# Tuning a nanobody against a DUF6471 protein

The surface this nanobody covers is mostly helical and hydrophobic, with acidic side chains along its edge and short stretches of loop beside the helices. It belongs to a DUF6471 domain-containing protein from Noviherbaspirillum denitrificans. All structures and binding changes here come from computer prediction, with nothing measured at the bench.

Target: MDWGGEARRILKTEMQALSWGYRDLSEHLGILGVEMDPPAINRRINRGNFSAAFLLMCLKAMRLRIDVVPEGSAPKRRAEREKPIDALESVIEIWGTKAR

Starting nanobody: QVQLVETGGGLVQPGGSLRLSCAASGFTFKSGAFGWARQVPGKGLEWVSYILYNGKSGYQDSVKGRFTISRDNAKSTVYLQMNSLKPEDTAVYYCATFFFNEITEELEQSWGQGTQVTVSS

Modelled complex:
């Protein structure tokens, strides 16, 4: 198993579902305070040896989380994604949850 | 430890202008994301504007064209220029930052104490 390739595939699959390029991911990571331009993200993802923390940050920027379930569990049907939310909604969701 | 202090709030008549300042201090201040949020008593927190490490900014539709966010990295200060103020803009305005703490390797956030803006005749 190419585990780095599998991690890369997860990120690319979720970005494709959002129709995001590396510019979109860079901007959303920027809202979280992560300074990484699109070429740097491109290189890091395509090497496939990025950290688990980087994976989780990218997923959070895409408004996703990982659930850990026992192997052999029935696959959970992924909820159909609505159209991409705008930056306003993303900022409120990310920042507002801690301010309360 | 990052600290944010808002200044510039006050009482202003409809149609007037105010400029809010958010002075940031702390060892981890670098090129974080900054923003302004506001809260009307009895209501939830509402984001107003953000500015990223590269200067890109965004605004809530209700303030677009009237408010301008900017940052001065040399002074470690973020500004919100508020023009054409309306009674609906009355709120406590908070400065906030999200940043990646390179020492702890965690995403962190910090909020100021808020400054009151009142738009009334």

Numbering runs sequentially along each chain, without an antibody scheme. Target residues are labelled as such, and all others are the nanobody's. Each design is built on, and compared with, the best so far: the working design.

## 1. Position 50

Arginine in place of Tyr50, in CDR2, is predicted to destabilize the complex. The tyrosine rests against target Ala87 and Val91, whereas the arginine version cannot be placed reliably. A charge probably suits this nonpolar patch poorly. Tyr50 stays.

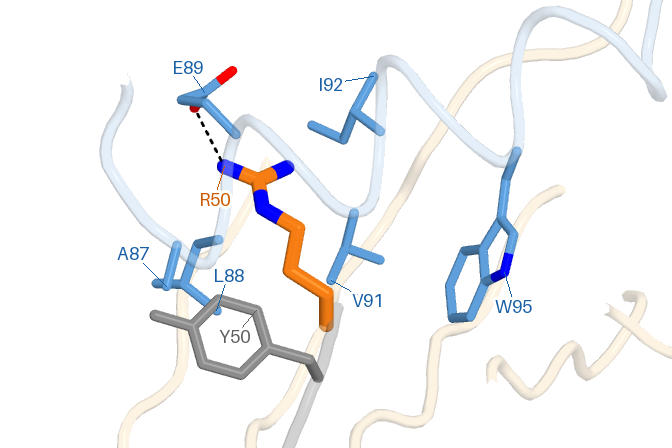
Arginine in place of Tyr50 near target Ala87 and Val91, with the old side chain gray, the new one orange and target residues blue. Each close-up shows one of several predicted models, with close polar atoms joined by dashes; the text follows the consensus of the predictions, so the two can differ.

## 2. Position 98

With isoleucine in place of Phe98, in CDR3, predicted affinity increases. Both side chains touch target Trp95, so the visible differences lie elsewhere. Ala33 now meets that tryptophan, Ser31 hydrogen-bonds to target Glu35, and framework Trp47 gains a hydrogen bond to the backbone of target Gly96 while losing its packing against target Leu88. The smaller residue may let the nanobody settle differently. This becomes the working design.

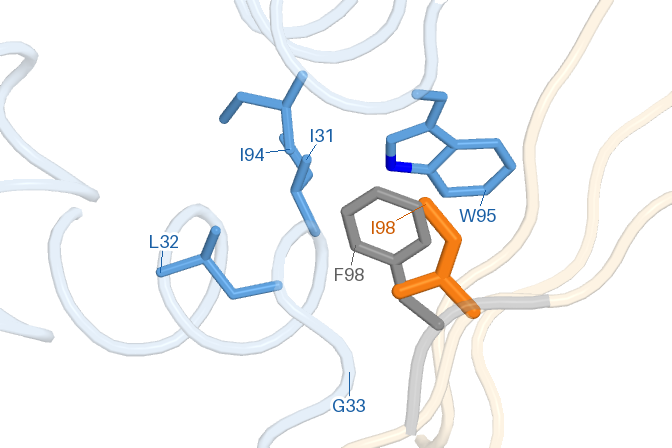
Isoleucine in place of Phe98, beside target Leu32 and Trp95.

## 3. Position 100

Tyrosine in place of Phe100, in CDR3, underperforms in silico. Either ring lies against target Val34 and Met57, and the main-chain hydrogen bond to target Gly33 persists. The contacts leave the drop unexplained, though a hydroxyl could be awkward in such greasy surroundings. Phe100 is kept.

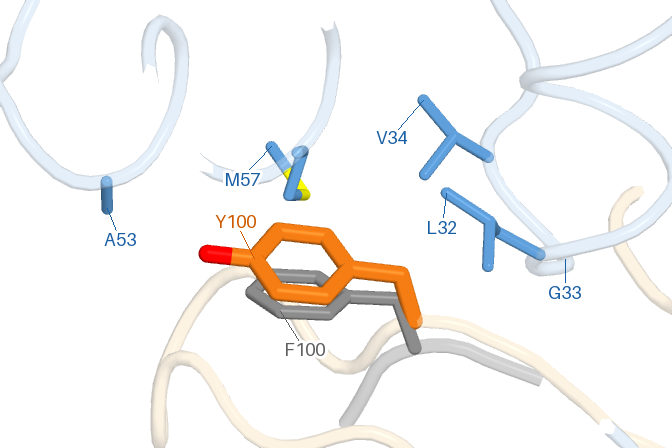
Tyrosine in place of Phe100, with target Gly33, Val34 and Met57.

## 4. Positions 53, 59 and 107

Tryptophan in place of Tyr53, phenylalanine in place of Tyr59 and isoleucine in place of Leu107 are together computed to be favorable. In CDR2, Tyr53 hydrogen-bonds to target Ser26 and the backbone of target Met36. Trp53 gives up those bonds and spreads its broader ring over target Glu35, Met36 and Asp37.

Position 59 still only grazes target Leu88, and position 107, in CDR3, still leans on target Leu32. The tryptophan changes the contacts most, but its contribution is not isolated. All three swaps carry forward.

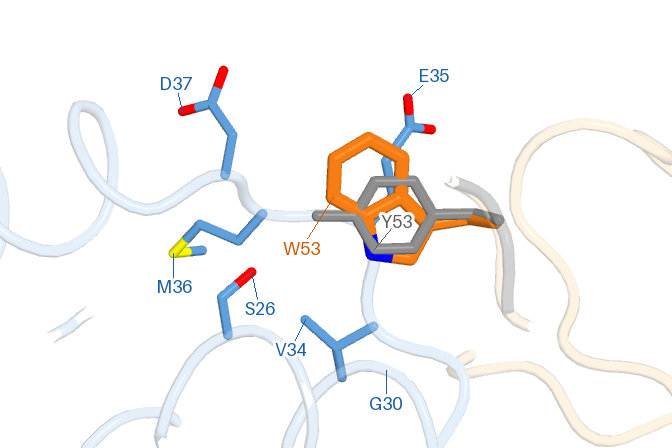
Tryptophan in place of Tyr53, alongside target Glu35, Met36 and Asp37.

## 5. Position 99

The predicted effect of tyrosine in place of Phe99 is neutral. Both versions of this CDR3 residue merely brush target Leu32 and Gly33, so the hydroxyl presumably has little to help or disturb. The working design keeps Phe99.

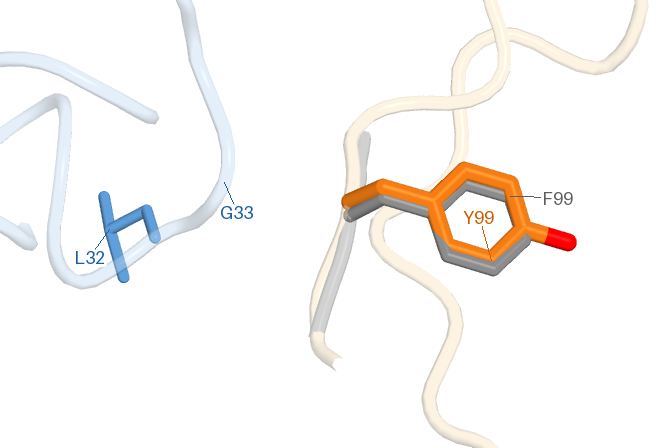
Tyrosine in place of Phe99, near target Leu32 and Gly33.

## 6. Positions 98 and 109

Methionine in place of Ile98, with glutamate in place of Gln109, is predicted to destabilize the complex severely. Met98 holds on to target Leu32 but loses target Trp95. In CDR3, Gln109 hydrogen-bonds to that tryptophan's backbone, while Glu109, which lacks the amide donor, hardly engages the target.

Trp47 also loses its bond to target Gly96, and Tyr50 leaves target Val91. New contacts with target Ile31 and Met57 apparently cannot make up for a looser hold around target Trp95. Neither swap is kept.

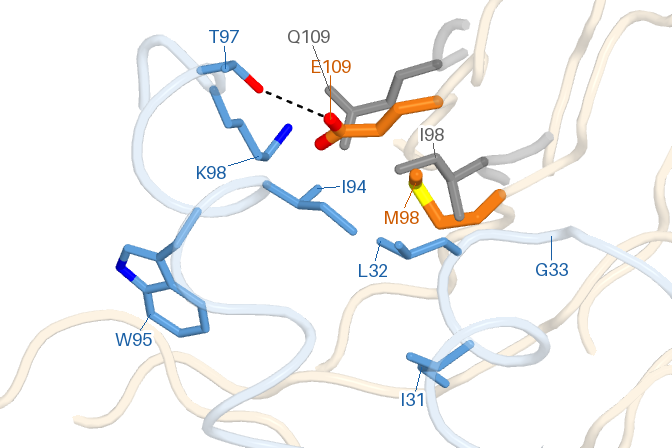
Methionine in place of Ile98 and glutamate in place of Gln109, around target Leu32, Trp95 and Lys98.

## 7. Positions 34, 53 and 100

Predicted affinity decreases with methionine in place of Phe34, histidine in place of Trp53 and threonine in place of Phe100. Position 34, in CDR1, remains marginal to the interface. The smaller His53 reaches target Glu35 but no longer target Met36 or Asp37. Thr100 adds hydrogen bonding to the backbone of target Gly33 while abandoning target Val34 and Met57. Reduced surface coverage is a plausible cause, and the set is dropped.

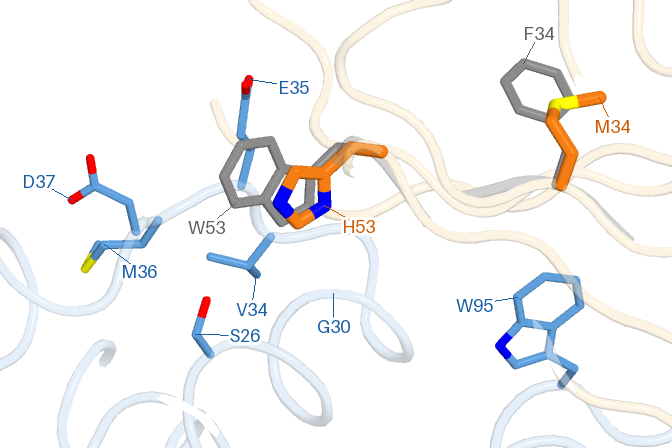
Histidine in place of Trp53 and methionine in place of Phe34, with target Glu35, Met36, Asp37 and Trp95.

## 8. Positions 34, 35 and 105

Tyrosine in place of Phe34, proline in place of Gly35 and aspartate in place of Glu105 underperform badly in silico. No trustworthy binding arrangement emerges. Beforehand, the two CDR1 residues only skim target Trp95 and Glu105 in CDR3 has no lasting partner, so direct contacts explain little. Proline might distort the strand at the base of CDR1, but it is not tested alone. The working design stands.

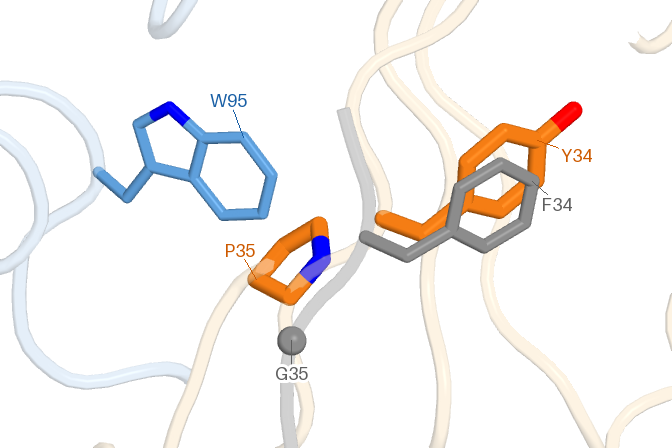
Proline in place of Gly35 and tyrosine in place of Phe34, near target Trp95.

## 9. Position 100

Leucine in place of Phe100 leaves predicted affinity essentially unchanged. It retains the main-chain bond to target Gly33 and the contact with target Val34, but falls short of target Met57. Taken with the tyrosine result, this suggests that nonpolar character matters more here than an aromatic ring. Phe100 remains.

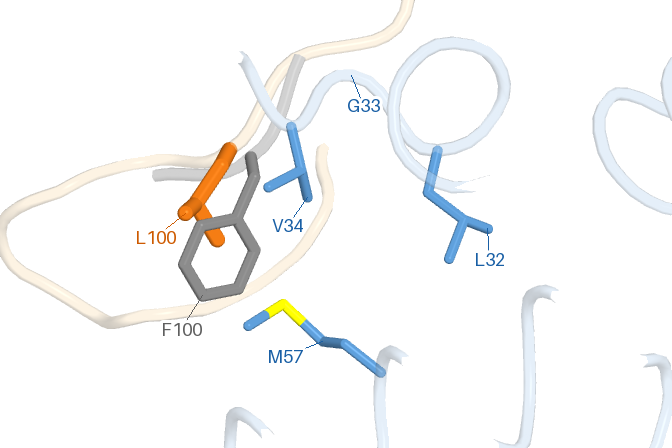
Leucine in place of Phe100, with target Gly33, Val34 and Met57.

## 10. Positions 52 and 98

Isoleucine in place of Leu52, paired with arginine in place of Ile98, outperforms the working design in silico. In CDR2, Ile52 adds target Gly30 to the leucine's contacts with target Glu27 and Ile31. Arg98 lies against target Leu32 and Trp95, as the isoleucine does, and also hydrogen-bonds to the backbone of target Leu32. Arginine can do both because it has a hydrocarbon stem and a polar tip.

Nearby, Tyr50 gains target Ile31 and Ala96 gains target Trp95, while Phe100 slips off target Val34 and Met57, and Trp53 off target Met36. The swaps share the credit, and both join the working design.

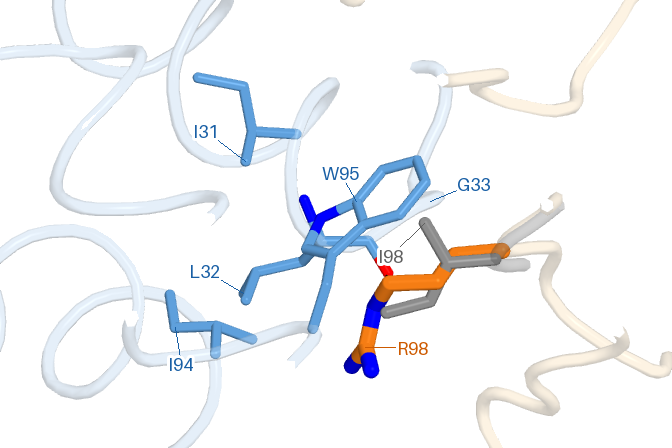
Arginine in place of Ile98, beside target Leu32 and Trp95.

## 11. Positions 31, 56 and 109

The predicted effect is strongly negative for arginine in place of Ser31, tyrosine in place of Lys56 and leucine in place of Gln109. In CDR1, Arg31 replaces the serine's hydrogen bond to target Glu35 with a salt bridge. In CDR2, Tyr56 touches target Glu27 but forfeits the lysine's salt bridge to it. Leu109 still meets target Trp95 but cannot hydrogen-bond to its backbone. The new charge pair does not rescue the combination, which is discarded.

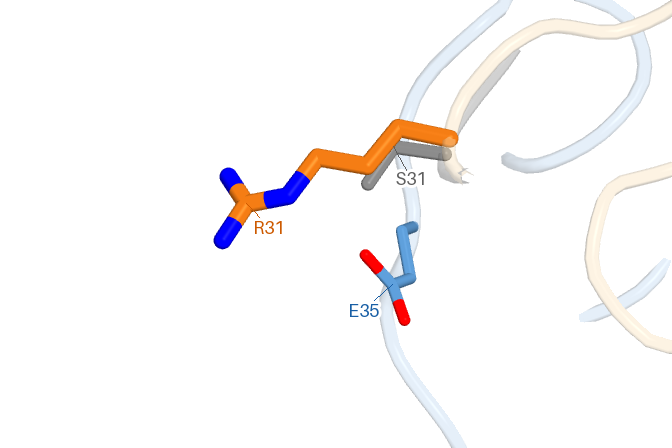
Arginine in place of Ser31, next to target Glu35.

## 12. Positions 33, 99 and 100

Tyrosine in place of Ala33, tryptophan in place of Phe99 and serine in place of Phe100 are computed to be highly unfavorable. In CDR1, Ala33 touches only target Trp95, whereas Tyr33 also reaches target Ile31 and Val91. Trp99 stays peripheral, and Ser100 keeps the main-chain bond to target Gly33.

However, Ser31 loses target Glu35 and Trp47 loses its bond to target Gly96. A bulky ring at position 33 may wedge the partners out of register, though the other swaps could contribute. None is retained.

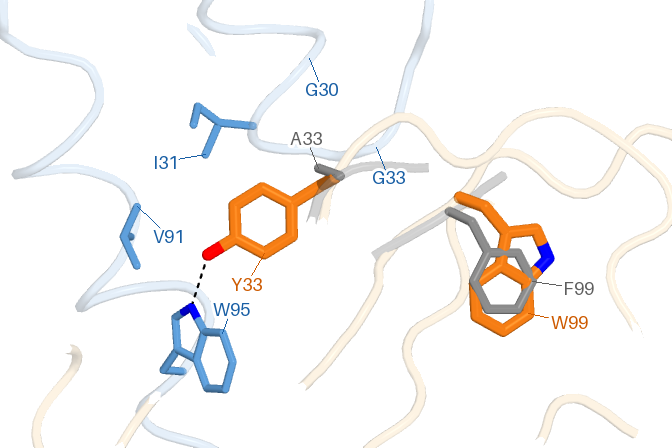
Tyrosine in place of Ala33 and tryptophan in place of Phe99, with target Ile31, Gly33, Val91 and Trp95.

## 13. Positions 53, 56 and 100

With lysine in place of Trp53, asparagine in place of Lys56 and tryptophan in place of Phe100, predicted affinity decreases sharply. Lys53 forms a salt bridge with target Glu35 but gives up the ring's contact with target Asp37. The short, neutral Asn56 loses the salt bridge and nearly all contact with target Glu27. Trp100 simply preserves the bond to target Gly33. Poorer packing along the acidic edge may be responsible. The working design is unchanged.

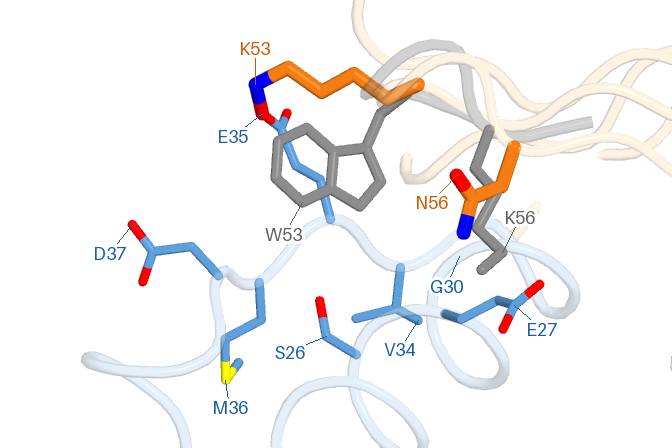
Lysine in place of Trp53 and asparagine in place of Lys56, facing target Glu27, Glu35 and Asp37.

## 14. Positions 31 and 107

Phenylalanine in place of Ser31 plus glycine in place of Ile107 is predicted to destabilize the complex greatly. Phe31 touches target Glu35 but has no hydroxyl to bond with it. Glycine vacates the isoleucine's spot against target Leu32 and Val34, and Arg98 loses its bond to the backbone of target Leu32. Either swap could account for the decline, and both are set aside.

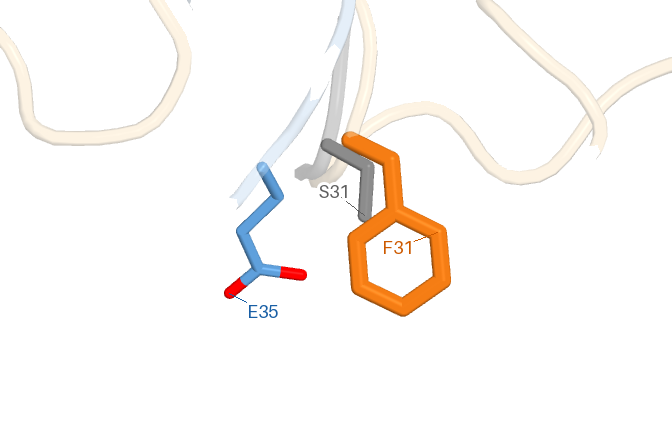
Phenylalanine in place of Ser31, next to target Glu35.

## 15. Positions 35 and 98

Alanine in place of Gly35 and tyrosine in place of Arg98 together have a large negative predicted effect. Ala35 makes firmer contact with target Trp95 than glycine does. Tyr98 covers target Leu32 and Trp95 but lacks the arginine's hydrogen bond. Gln109 stops packing against target Trp95, and Ile107 leaves target Val34. Crowding is a reasonable guess, consistent with isoleucine beating phenylalanine at position 98. Gly35 and Arg98 stay.

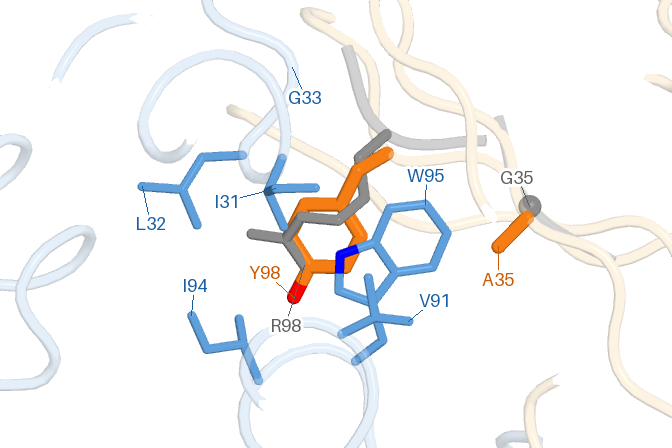
Tyrosine in place of Arg98 and alanine in place of Gly35, around target Leu32 and Trp95.

## 16. Positions 56 and 59

Methionine in place of both Lys56 and Phe59 performs about level with the working design in silico. Met56 lies along target Glu27 without the lysine's salt bridge, and Met59, like the phenylalanine, scarcely reaches target Leu88. Unless the swaps offset each other, a long side chain at position 56 seems sufficient even without a charge. Neither is adopted.

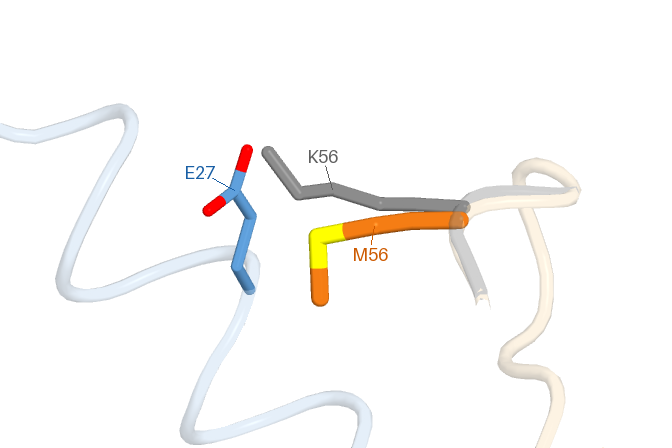
Methionine in place of Lys56, beside target Glu27.

## What this target wants from a binder

Design 10 is the best overall, with a confidently modelled interface and a predicted affinity far above the starting nanobody's. It differs from the start by Ile52, Trp53, Phe59, Arg98 and Ile107.

Final nanobody: QVQLVETGGGLVQPGGSLRLSCAASGFTFKSGAFGWARQVPGKGLEWVSYIIWNGKSGFQDSVKGRFTISRDNAKSTVYLQMNSLKPEDTAVYYCATRFFNEITEEIEQSWGQGTQVTVSS

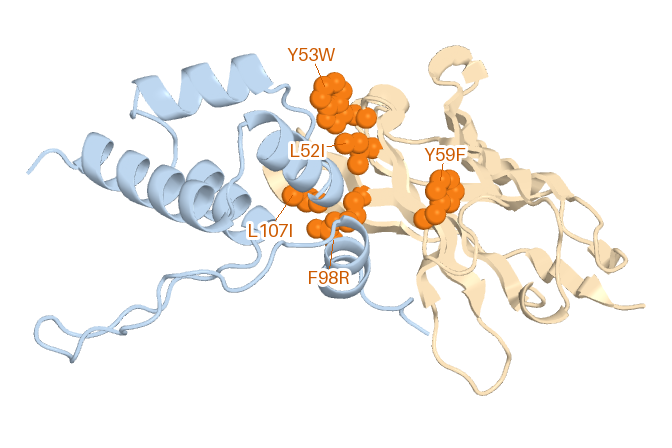
The whole final complex, with the target pale blue, the nanobody pale orange and side chains that differ from the start as orange spheres.

The predictions favor a close, uncrowded fit around target Trp95: small residues at 33, 35 and 96, with Trp47 and Gln109 packing against it and hydrogen-bonding to the target backbone. Position 98 does best as arginine, in company with Ile52, reaching both that tryptophan and target Leu32.

For the neighboring hydrophobic surface, they favor Tyr50 against target Ile31 and Val91, and branched nonpolar residues at 52 and 107. Position 100 bonds to target Gly33 through its main chain and accepts phenylalanine or leucine. Along the acidic edge, the preferred set is Ser31 and a broad ring at 53 by target Glu35, with a long side chain at 56 by target Glu27. Positions 59 and 99 look tolerant of modest changes.

The clearest swaps to avoid, each tested alone, are arginine at 50 and tyrosine at 100. Combinations also argue against proline at 35, added bulk near target Trp95, stripping the side chain from 107, losing the amide at 109, and relying on new salt bridges to target Glu35.